# Reviewing a nanobody against Curtobacterium serine acetyltransferase

The nanobody covered a surface of short strands and adjoining loops on serine acetyltransferase from Curtobacterium. This surface offered a small hydrophobic patch, exposed backbone available for hydrogen bonding, and a scattering of charged side chains.

Target sequence: MEIPAHVEIGSGLQVMHRGFGVVLHPRTVIGNNVTIYHGVTIGRGDVWVPEVASALGGFVIHDDAIICAGAKIICARGSLTIGEGAIVGANAVVTKSVPAGEIWAGCPARRIGTR

Starting nanobody: DVQLVESGGGLVQAGGSLRLSCAASGFSVSTANLYWGRQAPGKGREWVSGIYGPKGLTAYASSVKGRFTISRDNAKNTLYLQMNNLKPEDTALYYCVKMVEVTADTPDDPPNYGYWGQGTQVTVSS

The predicted pose of the binder on its target:
């Protein structure tokens, strides 16, 4: 599990399966009681752009969100938010913010329900 | 229209403090995703601190954690950066940014991905 030193994490984080294969971008903020399964990646979608020229603002994972195994949360510019209580399905490729309480799955991920 | 105007920079001795302000118009600071960045002479841009969404989750770069505090005042629609125990390496042009949140309604190639202020200079002498 790779967590950059300045990633802010709230209380009650559950990291499933010892966080095997989890990689978080440095500009990630995690709220309270978030669950992250193994194999989750939070990362840049603009990897061919030098970091100093990147338009990426950051990632926000709000309270009670669940990010299931193998999910990829990818942002090239601006900010991407996983809303309070939202669920990101296993192996989903998320390139847009997930509203609070919604369940998103697939590649590309889209809403499949509410929690 | 979105505008961001920074102020509060200046010359300060090492160990001193400054509070930067970013007056916002055209949007509410209480719900936006905002950050302070800085650029030292001859260096790339560095993200410093952010404040996110209605709950105001905050984050700090490791180089400033424990010394800088980001906050906002909804009544004045203003973002702040309180900088304590300043060091010469904190010398930079400081700017605030309103991030565009990427949602299902956001075009894949939007014309703007953020709104930037002009910046305010902070110079820390040894």
């Amino acid at each position: 599990m790779e967590i950059p030193a300045h990633v802010e994490i709230g209380s009650g984080l559950q990291v499933m399966h010892r966080g095997f294969g989890v990689v978080l971008h440095p500009r990630t903020v995690i709220g309270n009681n978030v669950t992250i399964y193994h194999g989750v990646t939070i990362g840049r979608g603009d990897v061919w752009v030098p970091e100093v020229a990147s338009a990426l603002g950051g990632f926000v994972i709000h309270d009670d969100a669940i990010i299931c195994a193998g999910a990829k949360i990818i942002c090239a510019r601006g900010s991407l938010t996983i809303g309070e209580g939202a669920i990101v399905g296993a192996n989903a490729v998320v390139t847009k913010s997930v509203p609070a309480g919604e369940i998103w799955a697939g590649c590309p991920a889209r809403r499949i329900g509410t929690r | 229209d979105v505008q961001l105007v920074e102020s509060g920079g200046g010359l300060v001795q090492a160990g001193g403090s400054l509070r930067l302000s970013c007056a916002a118009s055209g949007f509410s600071v209480s719900t936006a995703n905002l950050y302070w960045g800085r650029q030292a002479p001859g260096k790339g841009r560095e993200w410093v601190s952010g404040i996110y969404g209605p709950k105001g989750l905050t984050a700090y770069a490791s180089s400033v954690k424990g010394r800088f505090t980001i906050s906002r005042d909804n009544a004045k629609n203003t973002l702040y950066l309180q900088m304590n125990n300043l060091k010469p390496e904190d010398t930079a042009l400081y700017y605030c940014v309103k991030m565009v949140e990427v949602t299902a309604d956001t075009p894949d190639d939007p014309p703007n991905y953020g709104y930037w202020g002009q910046g305010t200079q902070v110079t820390v002498s040894s």

All structures and outcomes were computed rather than measured, with each variant ranked by how a predictive model judged its interface. Residues are numbered sequentially along each chain, without an antibody numbering scheme.

At the start, the binder's CDR2 lay over target V29 and V60, while its CDR3 paired backbone to backbone with target S79 and S97. The framework also took part, with W47 against target R27 and K65 in a salt bridge with target E8.

## Variant 1: D to T at position 109

In CDR3, binder D109 formed a salt bridge with target R77. With threonine there, the variant ranked about level with the starting design, which was retained. T109 had no lasting contact with the target, suggesting that the salt bridge contributed little.

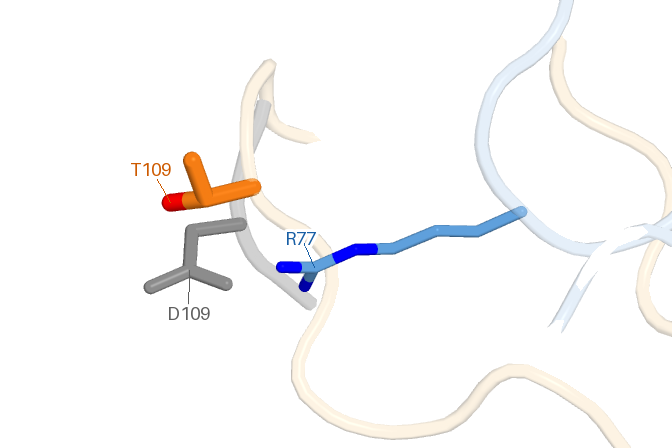
D to T at position 109 is shown near target R77, with the old side chain gray, the new one orange and the target blue. Each close-up shows one of several predicted models, with close polar atoms joined by dashes; some don't hold up in repeat predictions, and the text doesn't count them.

## Variant 2: M to E at position 99

Binder M99, also in CDR3, rested against target G57 and S79. The glutamate variant scored above the start and became the best design so far.

E99 kept those contacts and added a salt bridge to target R27. Elsewhere, binder A59 met target V29, and binder K55 lost its salt bridge to target D63. The gain probably came from placing a negative charge on a side chain long enough to reach the arginine.

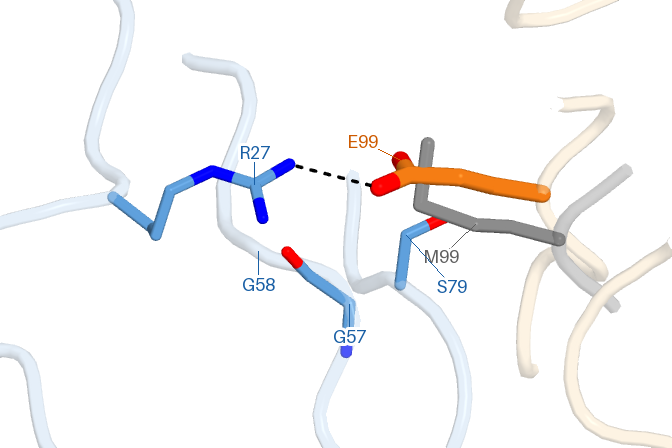
M to E at position 99 is shown with target R27, G57, G58 and S79.

## Variant 3: Y to L at position 52

Leucine replaced the CDR2 tyrosine that covered target V29 and V60. This variant ranked far worse than the best design so far and was dropped. The nanobody could not be placed reliably, so its new contacts were unknown. Although hydrophobic, leucine may have lacked the reach and broad face needed to cover the valines.

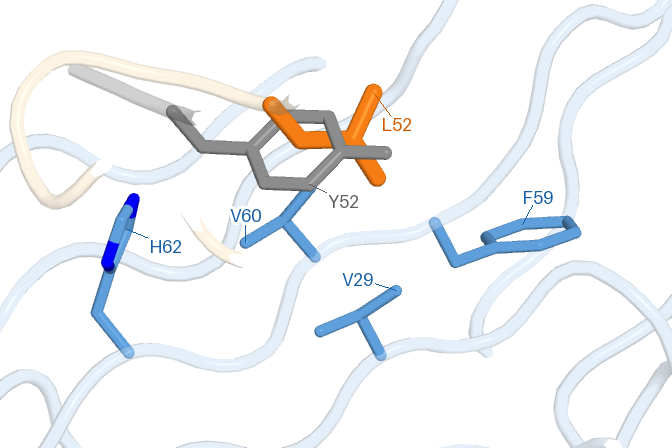
Y to L at position 52 appears beside target V29, F59, V60 and H62.

## Variant 4: N to Q at position 33 and P to A at position 110

Binder N33 in CDR1 only grazed target S79 and T81, and P110 in CDR3 just reached target R77. Changed to glutamine and alanine respectively, they gave a variant that ranked better, and both mutations were carried forward.

Q33 lightly brushed target V60, S79 and T81. A110 made a backbone hydrogen bond with target R77, while binder D109 lost its salt bridge to that residue. A longer amide or a less constrained loop might have helped, but neither mutation was tested alone.

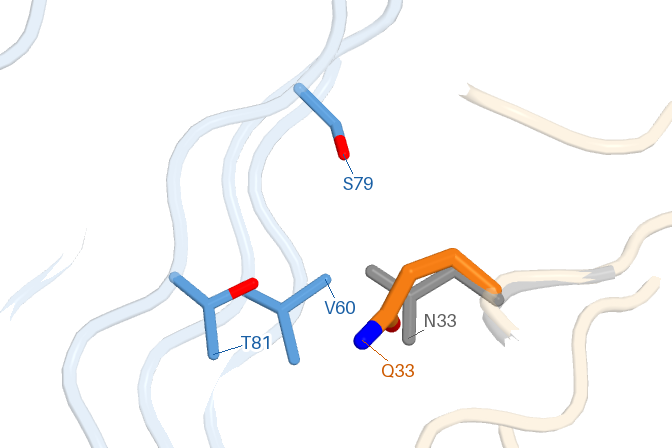
N to Q at position 33 is drawn with target V60, S79 and T81.

## Variant 5: Y to R at position 52 and V to P at position 102

Binder Y52 lay on target V29 and V60. In CDR3, V102 touched target G78 and K96 and shared backbone hydrogen bonds with S79 and S97. The arginine and proline combination scored far below the best design so far and was discarded.

No dependable arrangement of the complex emerged. Proline lacks the backbone NH used in strand pairing, and arginine would bring charge to a hydrophobic patch, so either could have been responsible.

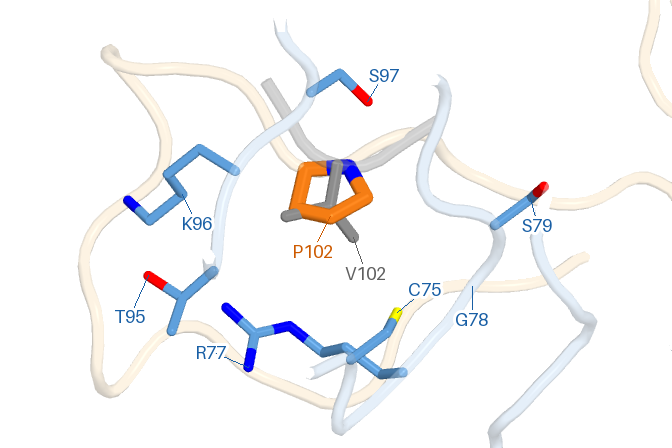
V to P at position 102 is shown among target residues including G78, S79, K96 and S97.

## Variant 6: Y to V at position 52 and A to D at position 59

Both mutations fell in CDR2, where Y52 contacted target V29 and V60, and A59 sat against target E8 and V29. The variant ranked far worse, and neither mutation was kept.

Its placement on the target was uncertain. Valine may have been too short to replace the ring, and aspartate may have been repelled by target E8, but the effects could not be separated.

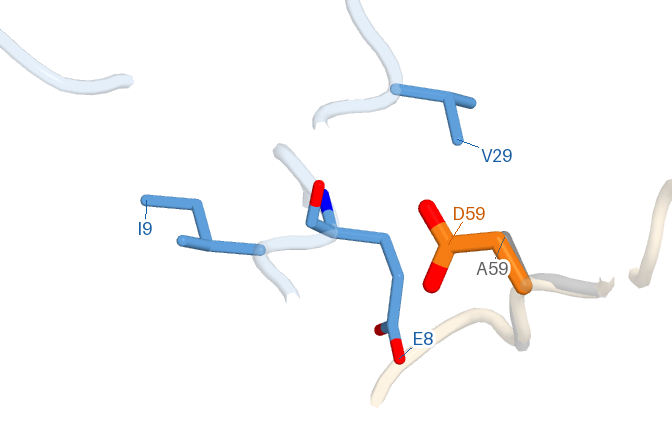
A to D at position 59 is shown with target E8, I9 and V29, with the variant overlaid on the earlier design's pose.

## Variant 7: G to L at position 114

Binder G114, late in CDR3, had no persistent contact with the target. With leucine in its place, the variant scored far above the best design so far and succeeded it.

L114 settled against target A55 and L56, and binder Y113 gained contact with target G78. The binder gave up the packing of K55 against target E84 and of V102 against target K96, along with the hydrogen bond from A110 to target R77. Burying more of a hydrophobic target loop apparently outweighed these losses.

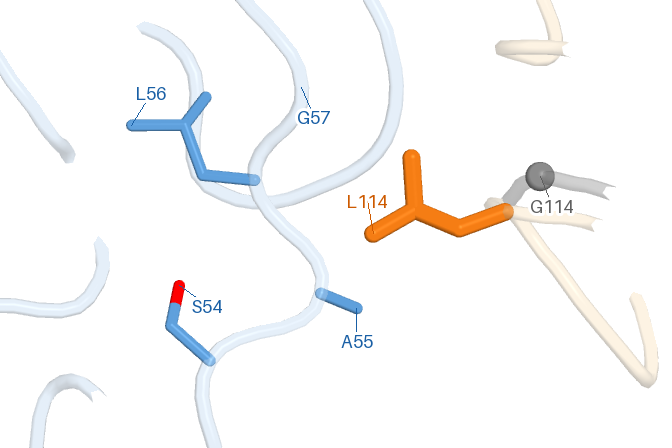
G to L at position 114 appears with target S54, A55, L56 and G57.

## Variant 8: E to R at position 99

This mutation reversed the charge of binder E99, which paired with target R27 and lay against G57 and S79. It ranked far worse than the best design so far, so glutamate stayed.

R99 hydrogen bonded to target S79 and the backbone of G57, and also touched G58. However, the salt bridge was gone, binder W47 lost target R27, and binder L114 lost target A55. The new hydrogen bonds probably could not offset a positive charge facing R27.

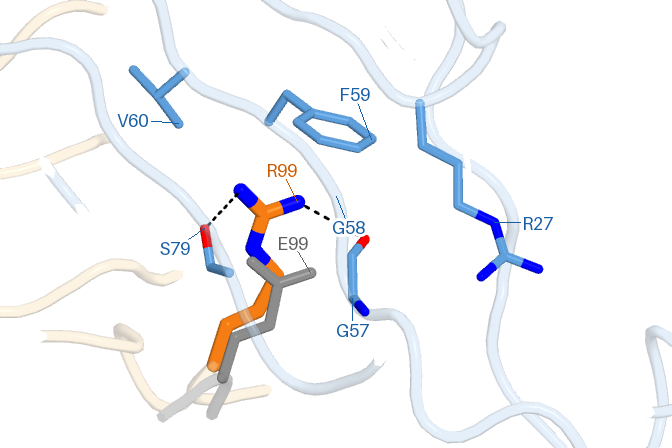
E to R at position 99 is drawn with target residues including R27, G57, G58 and S79.

## Variant 9: Y to M at position 52

Methionine took the place of binder Y52 over target V29 and V60. The variant scored below the best design so far and was set aside.

M52 still reached both valines. Its flexible chain may have fitted the patch more readily than branched leucine, whose penalty had been larger, while still covering it less well than an aromatic ring.

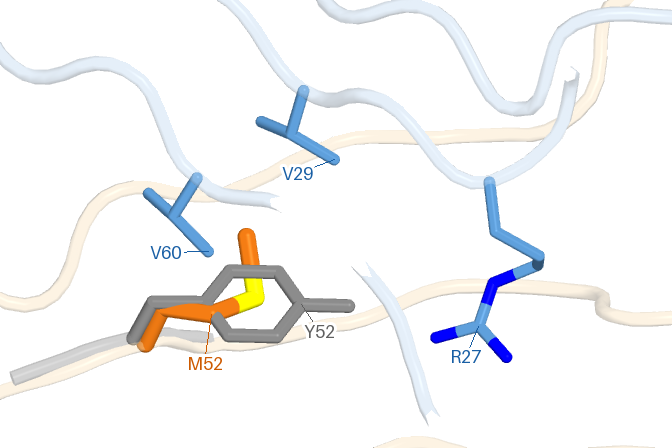
Y to M at position 52 is shown beside target R27, V29 and V60.

## Variant 10: V to I at position 100 and L to S at position 114

In CDR3, V100 paired its backbone with that of target S79, and L114 leaned on target A55 and L56. The double mutant ranked worse and was not adopted.

I100 preserved the backbone pairing, but S114 held no stable contact. Binder Q33 lost a hydrogen bond to target T81, and binder W47 and E99 lost their interactions with target R27. Given variant 7, removing leucine was the likelier cause, though isoleucine was never tested separately.

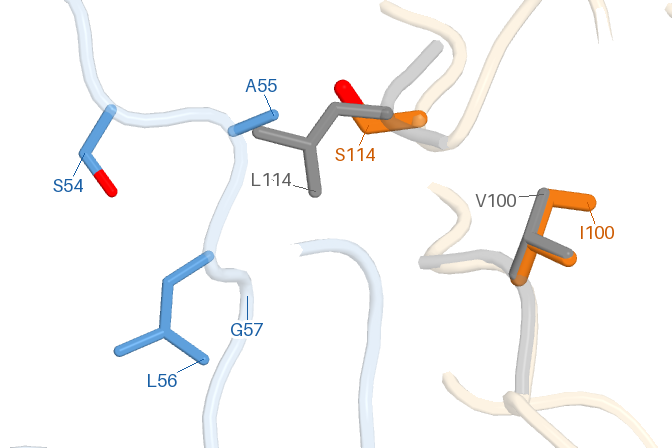
V to I at position 100 and L to S at position 114 are shown with target S54, A55, L56 and G57.

## Variant 11: V to I at position 102

Binder V102 held target S79 and S97 through backbone hydrogen bonds. Isoleucine scored about the same, and valine remained.

I102 kept those bonds and added contact with target R77 and G78, while binder Y113 lost G78. One contact may simply have displaced another at a position that worked mainly through its backbone.

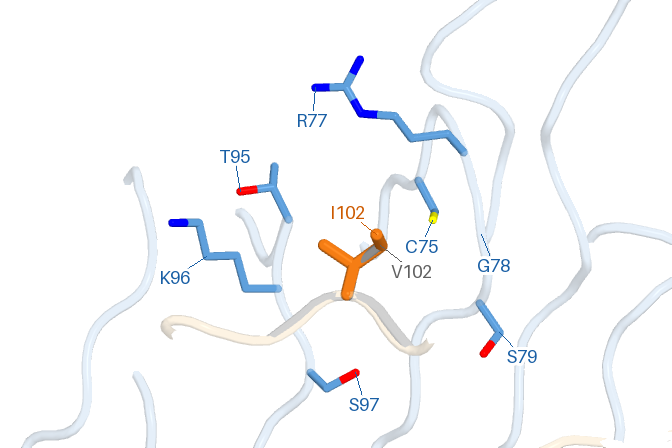
V to I at position 102 appears among target residues including R77, G78, S79 and S97.

## Variant 12: L to I at position 57 and E to Y at position 99

In CDR2, binder L57 spanned target V29, G31 and H62, while binder E99 bridged to target R27 and touched G57 and S79. Together, the mutations scored far below the best design so far, and both were dropped.

I57 retained only target V29, and Y99 kept G57 and S79 without the salt bridge. Binder W47 lost target R27 and binder A59 lost target V29, although binder V102 regained target K96. Either the missing charge or the reduced CDR2 packing could have hurt.

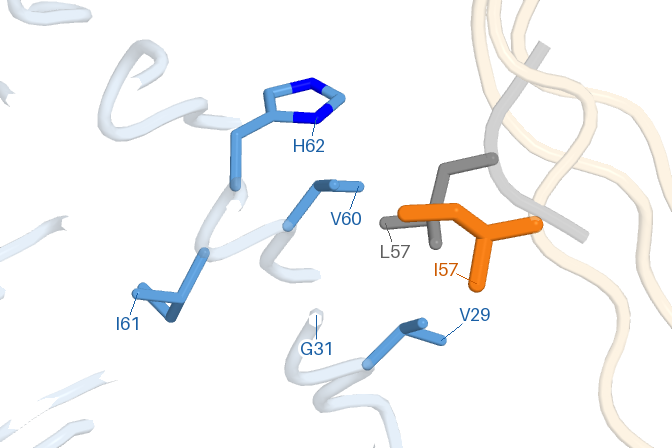
L to I at position 57 is drawn with target V29, G31, V60, I61 and H62.

## Variant 13: E to Y at position 99

Here tyrosine alone was introduced, replacing the binder glutamate that engaged target R27, G57 and S79. The variant ranked far worse and was not kept.

Y99 stayed against target G57 and S79 and hydrogen bonded to the G57 backbone, but neither it nor binder W47 held R27, the likely source of the penalty. This mutation was enough to cause a large drop like that of variant 12, leaving the effect of I57 unresolved.

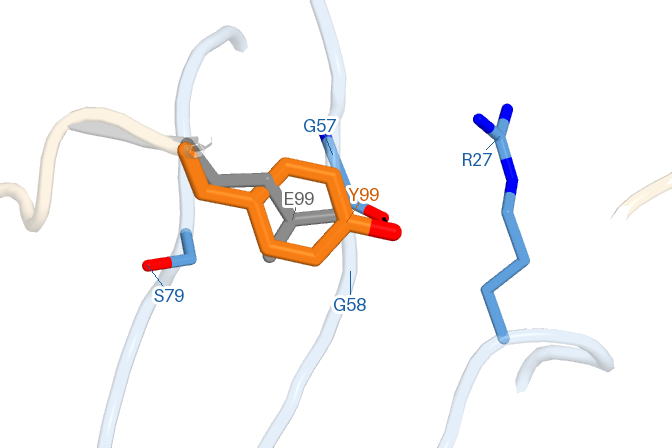
E to Y at position 99 is shown near target R27, G57, G58 and S79.

## Variant 14: Y to Q at position 113

Binder Y113 in CDR3 lay along target R77 and G78. Glutamine scored far below the best design so far, which therefore kept its tyrosine.

Q113 found no consistent partner. Binder L114 lost target A55 and binder Q33 lost its hydrogen bond to target T81. Binder V102 gained target R77 and K96, and binder T106 gained a backbone hydrogen bond with K96. The ring had probably both covered the arginine and helped position neighbouring L114.

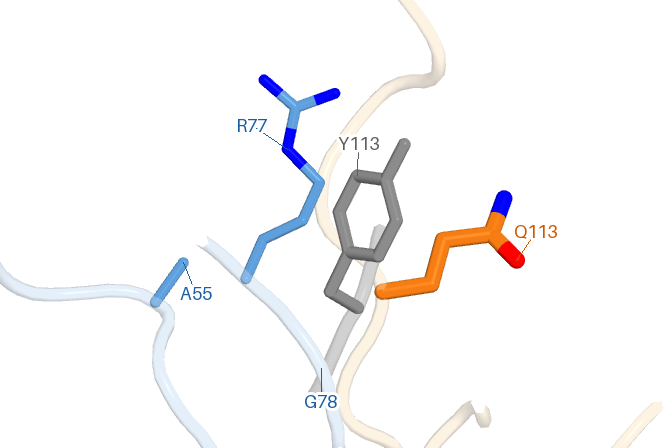
Y to Q at position 113 appears with target A55, R77 and G78.

## Variant 15: E to F at position 101

In CDR3, binder E101 nestled against target T81 and S97 and hydrogen bonded to both. The phenylalanine variant ranked far worse and was discarded. No trustworthy placement was predicted. A bulky nonpolar ring presumably suited these small hydroxyl-bearing residues poorly, since it could not replace the carboxylate's hydrogen bonds.

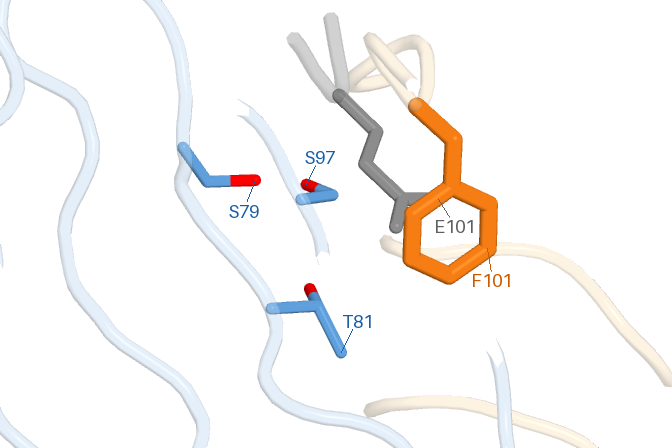
E to F at position 101 is drawn beside target S79, T81 and S97.

## Variant 16: E to N at position 99

Asparagine replaced binder E99, the partner of target R27 and neighbour of G57 and S79. The result scored far below the best design so far, and glutamate was retained.

N99 still touched target G57 and S79, but the salt bridge disappeared, as did the contact between binder W47 and target R27. Polarity alone seemed insufficient without glutamate's charge and reach.

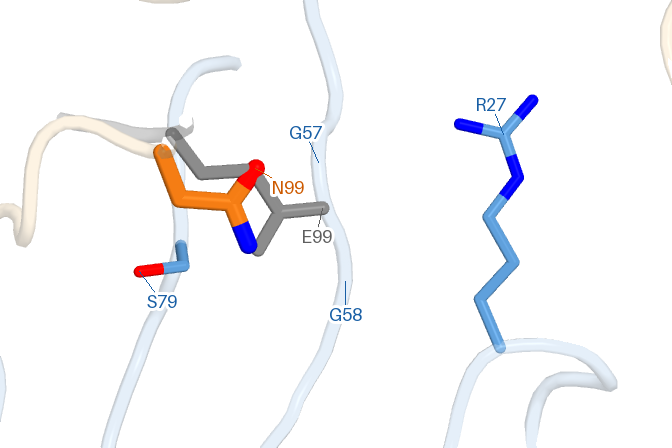
E to N at position 99 is shown with target R27, G57, G58 and S79.

## Variant 17: T to V at position 103

Binder T103 in CDR3 made only glancing contact with target K96 and S97. Valine, which swaps its hydroxyl for a methyl group, ranked far worse and was not adopted.

The complex could not be modelled with confidence, and threonine's faint contacts did not explain so large a drop. Its hydroxyl may have supported the shape of the loop.

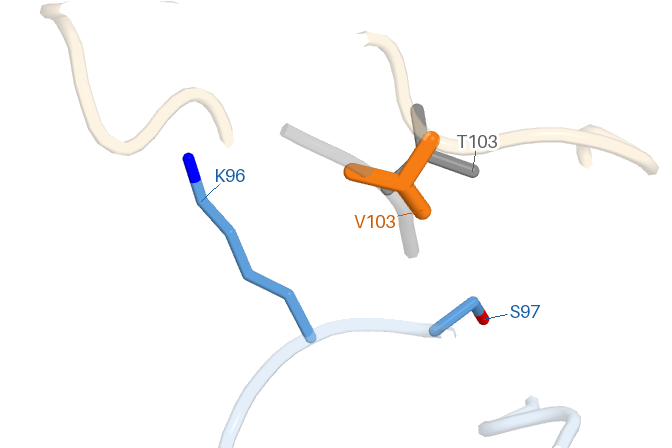
T to V at position 103 appears next to target K96 and S97.

## The resulting design

Variant 7 was the best overall and ranked far better than the start, with a confidently predicted interface. It carried N to Q at position 33, M to E at position 99, P to A at position 110 and G to L at position 114.

Final nanobody: DVQLVESGGGLVQAGGSLRLSCAASGFSVSTAQLYWGRQAPGKGREWVSGIYGPKGLTAYASSVKGRFTISRDNAKNTLYLQMNNLKPEDTALYYCVKEVEVTADTPDDAPNYLYWGQGTQVTVSS

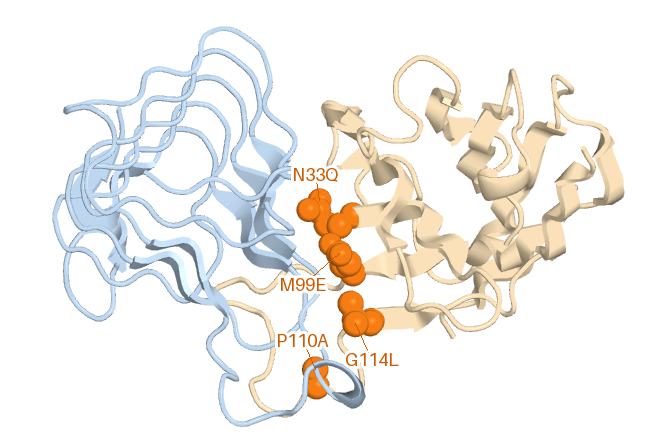
The final complex is shown with the target pale blue, the binder pale orange and the side chains that differ from the start as orange spheres.

## What this target wants from a binder

The predictions favored a CDR3 whose backbone at positions 100 and 102 paired with target S79 and S97, with valine or isoleucine acceptable at 102. Around that pairing, they favored glutamate at 99 for target R27, glutamate at 101 for target T81 and S97, tyrosine at 113 along target R77 and G78, and leucine at 114 on target A55 and L56. In CDR2, tyrosine at 52 was the preferred cover for target V29 and V60. Binder Q33 and A110 were supported only as a pair, while the salt bridge from binder D109 appeared dispensable.

The predictions disfavored the neutral and positive residues tried at binder position 99, nonaromatic replacements at 52 and 113, phenylalanine at 101 and valine at 103. Proline at 102, aspartate at 59 and serine at 114 were chemically suspect, though each was seen only alongside another mutation. Overall, predicted binding was best when the binder preserved the backbone pairing, met target R27 with a negative charge and covered both hydrophobic patches.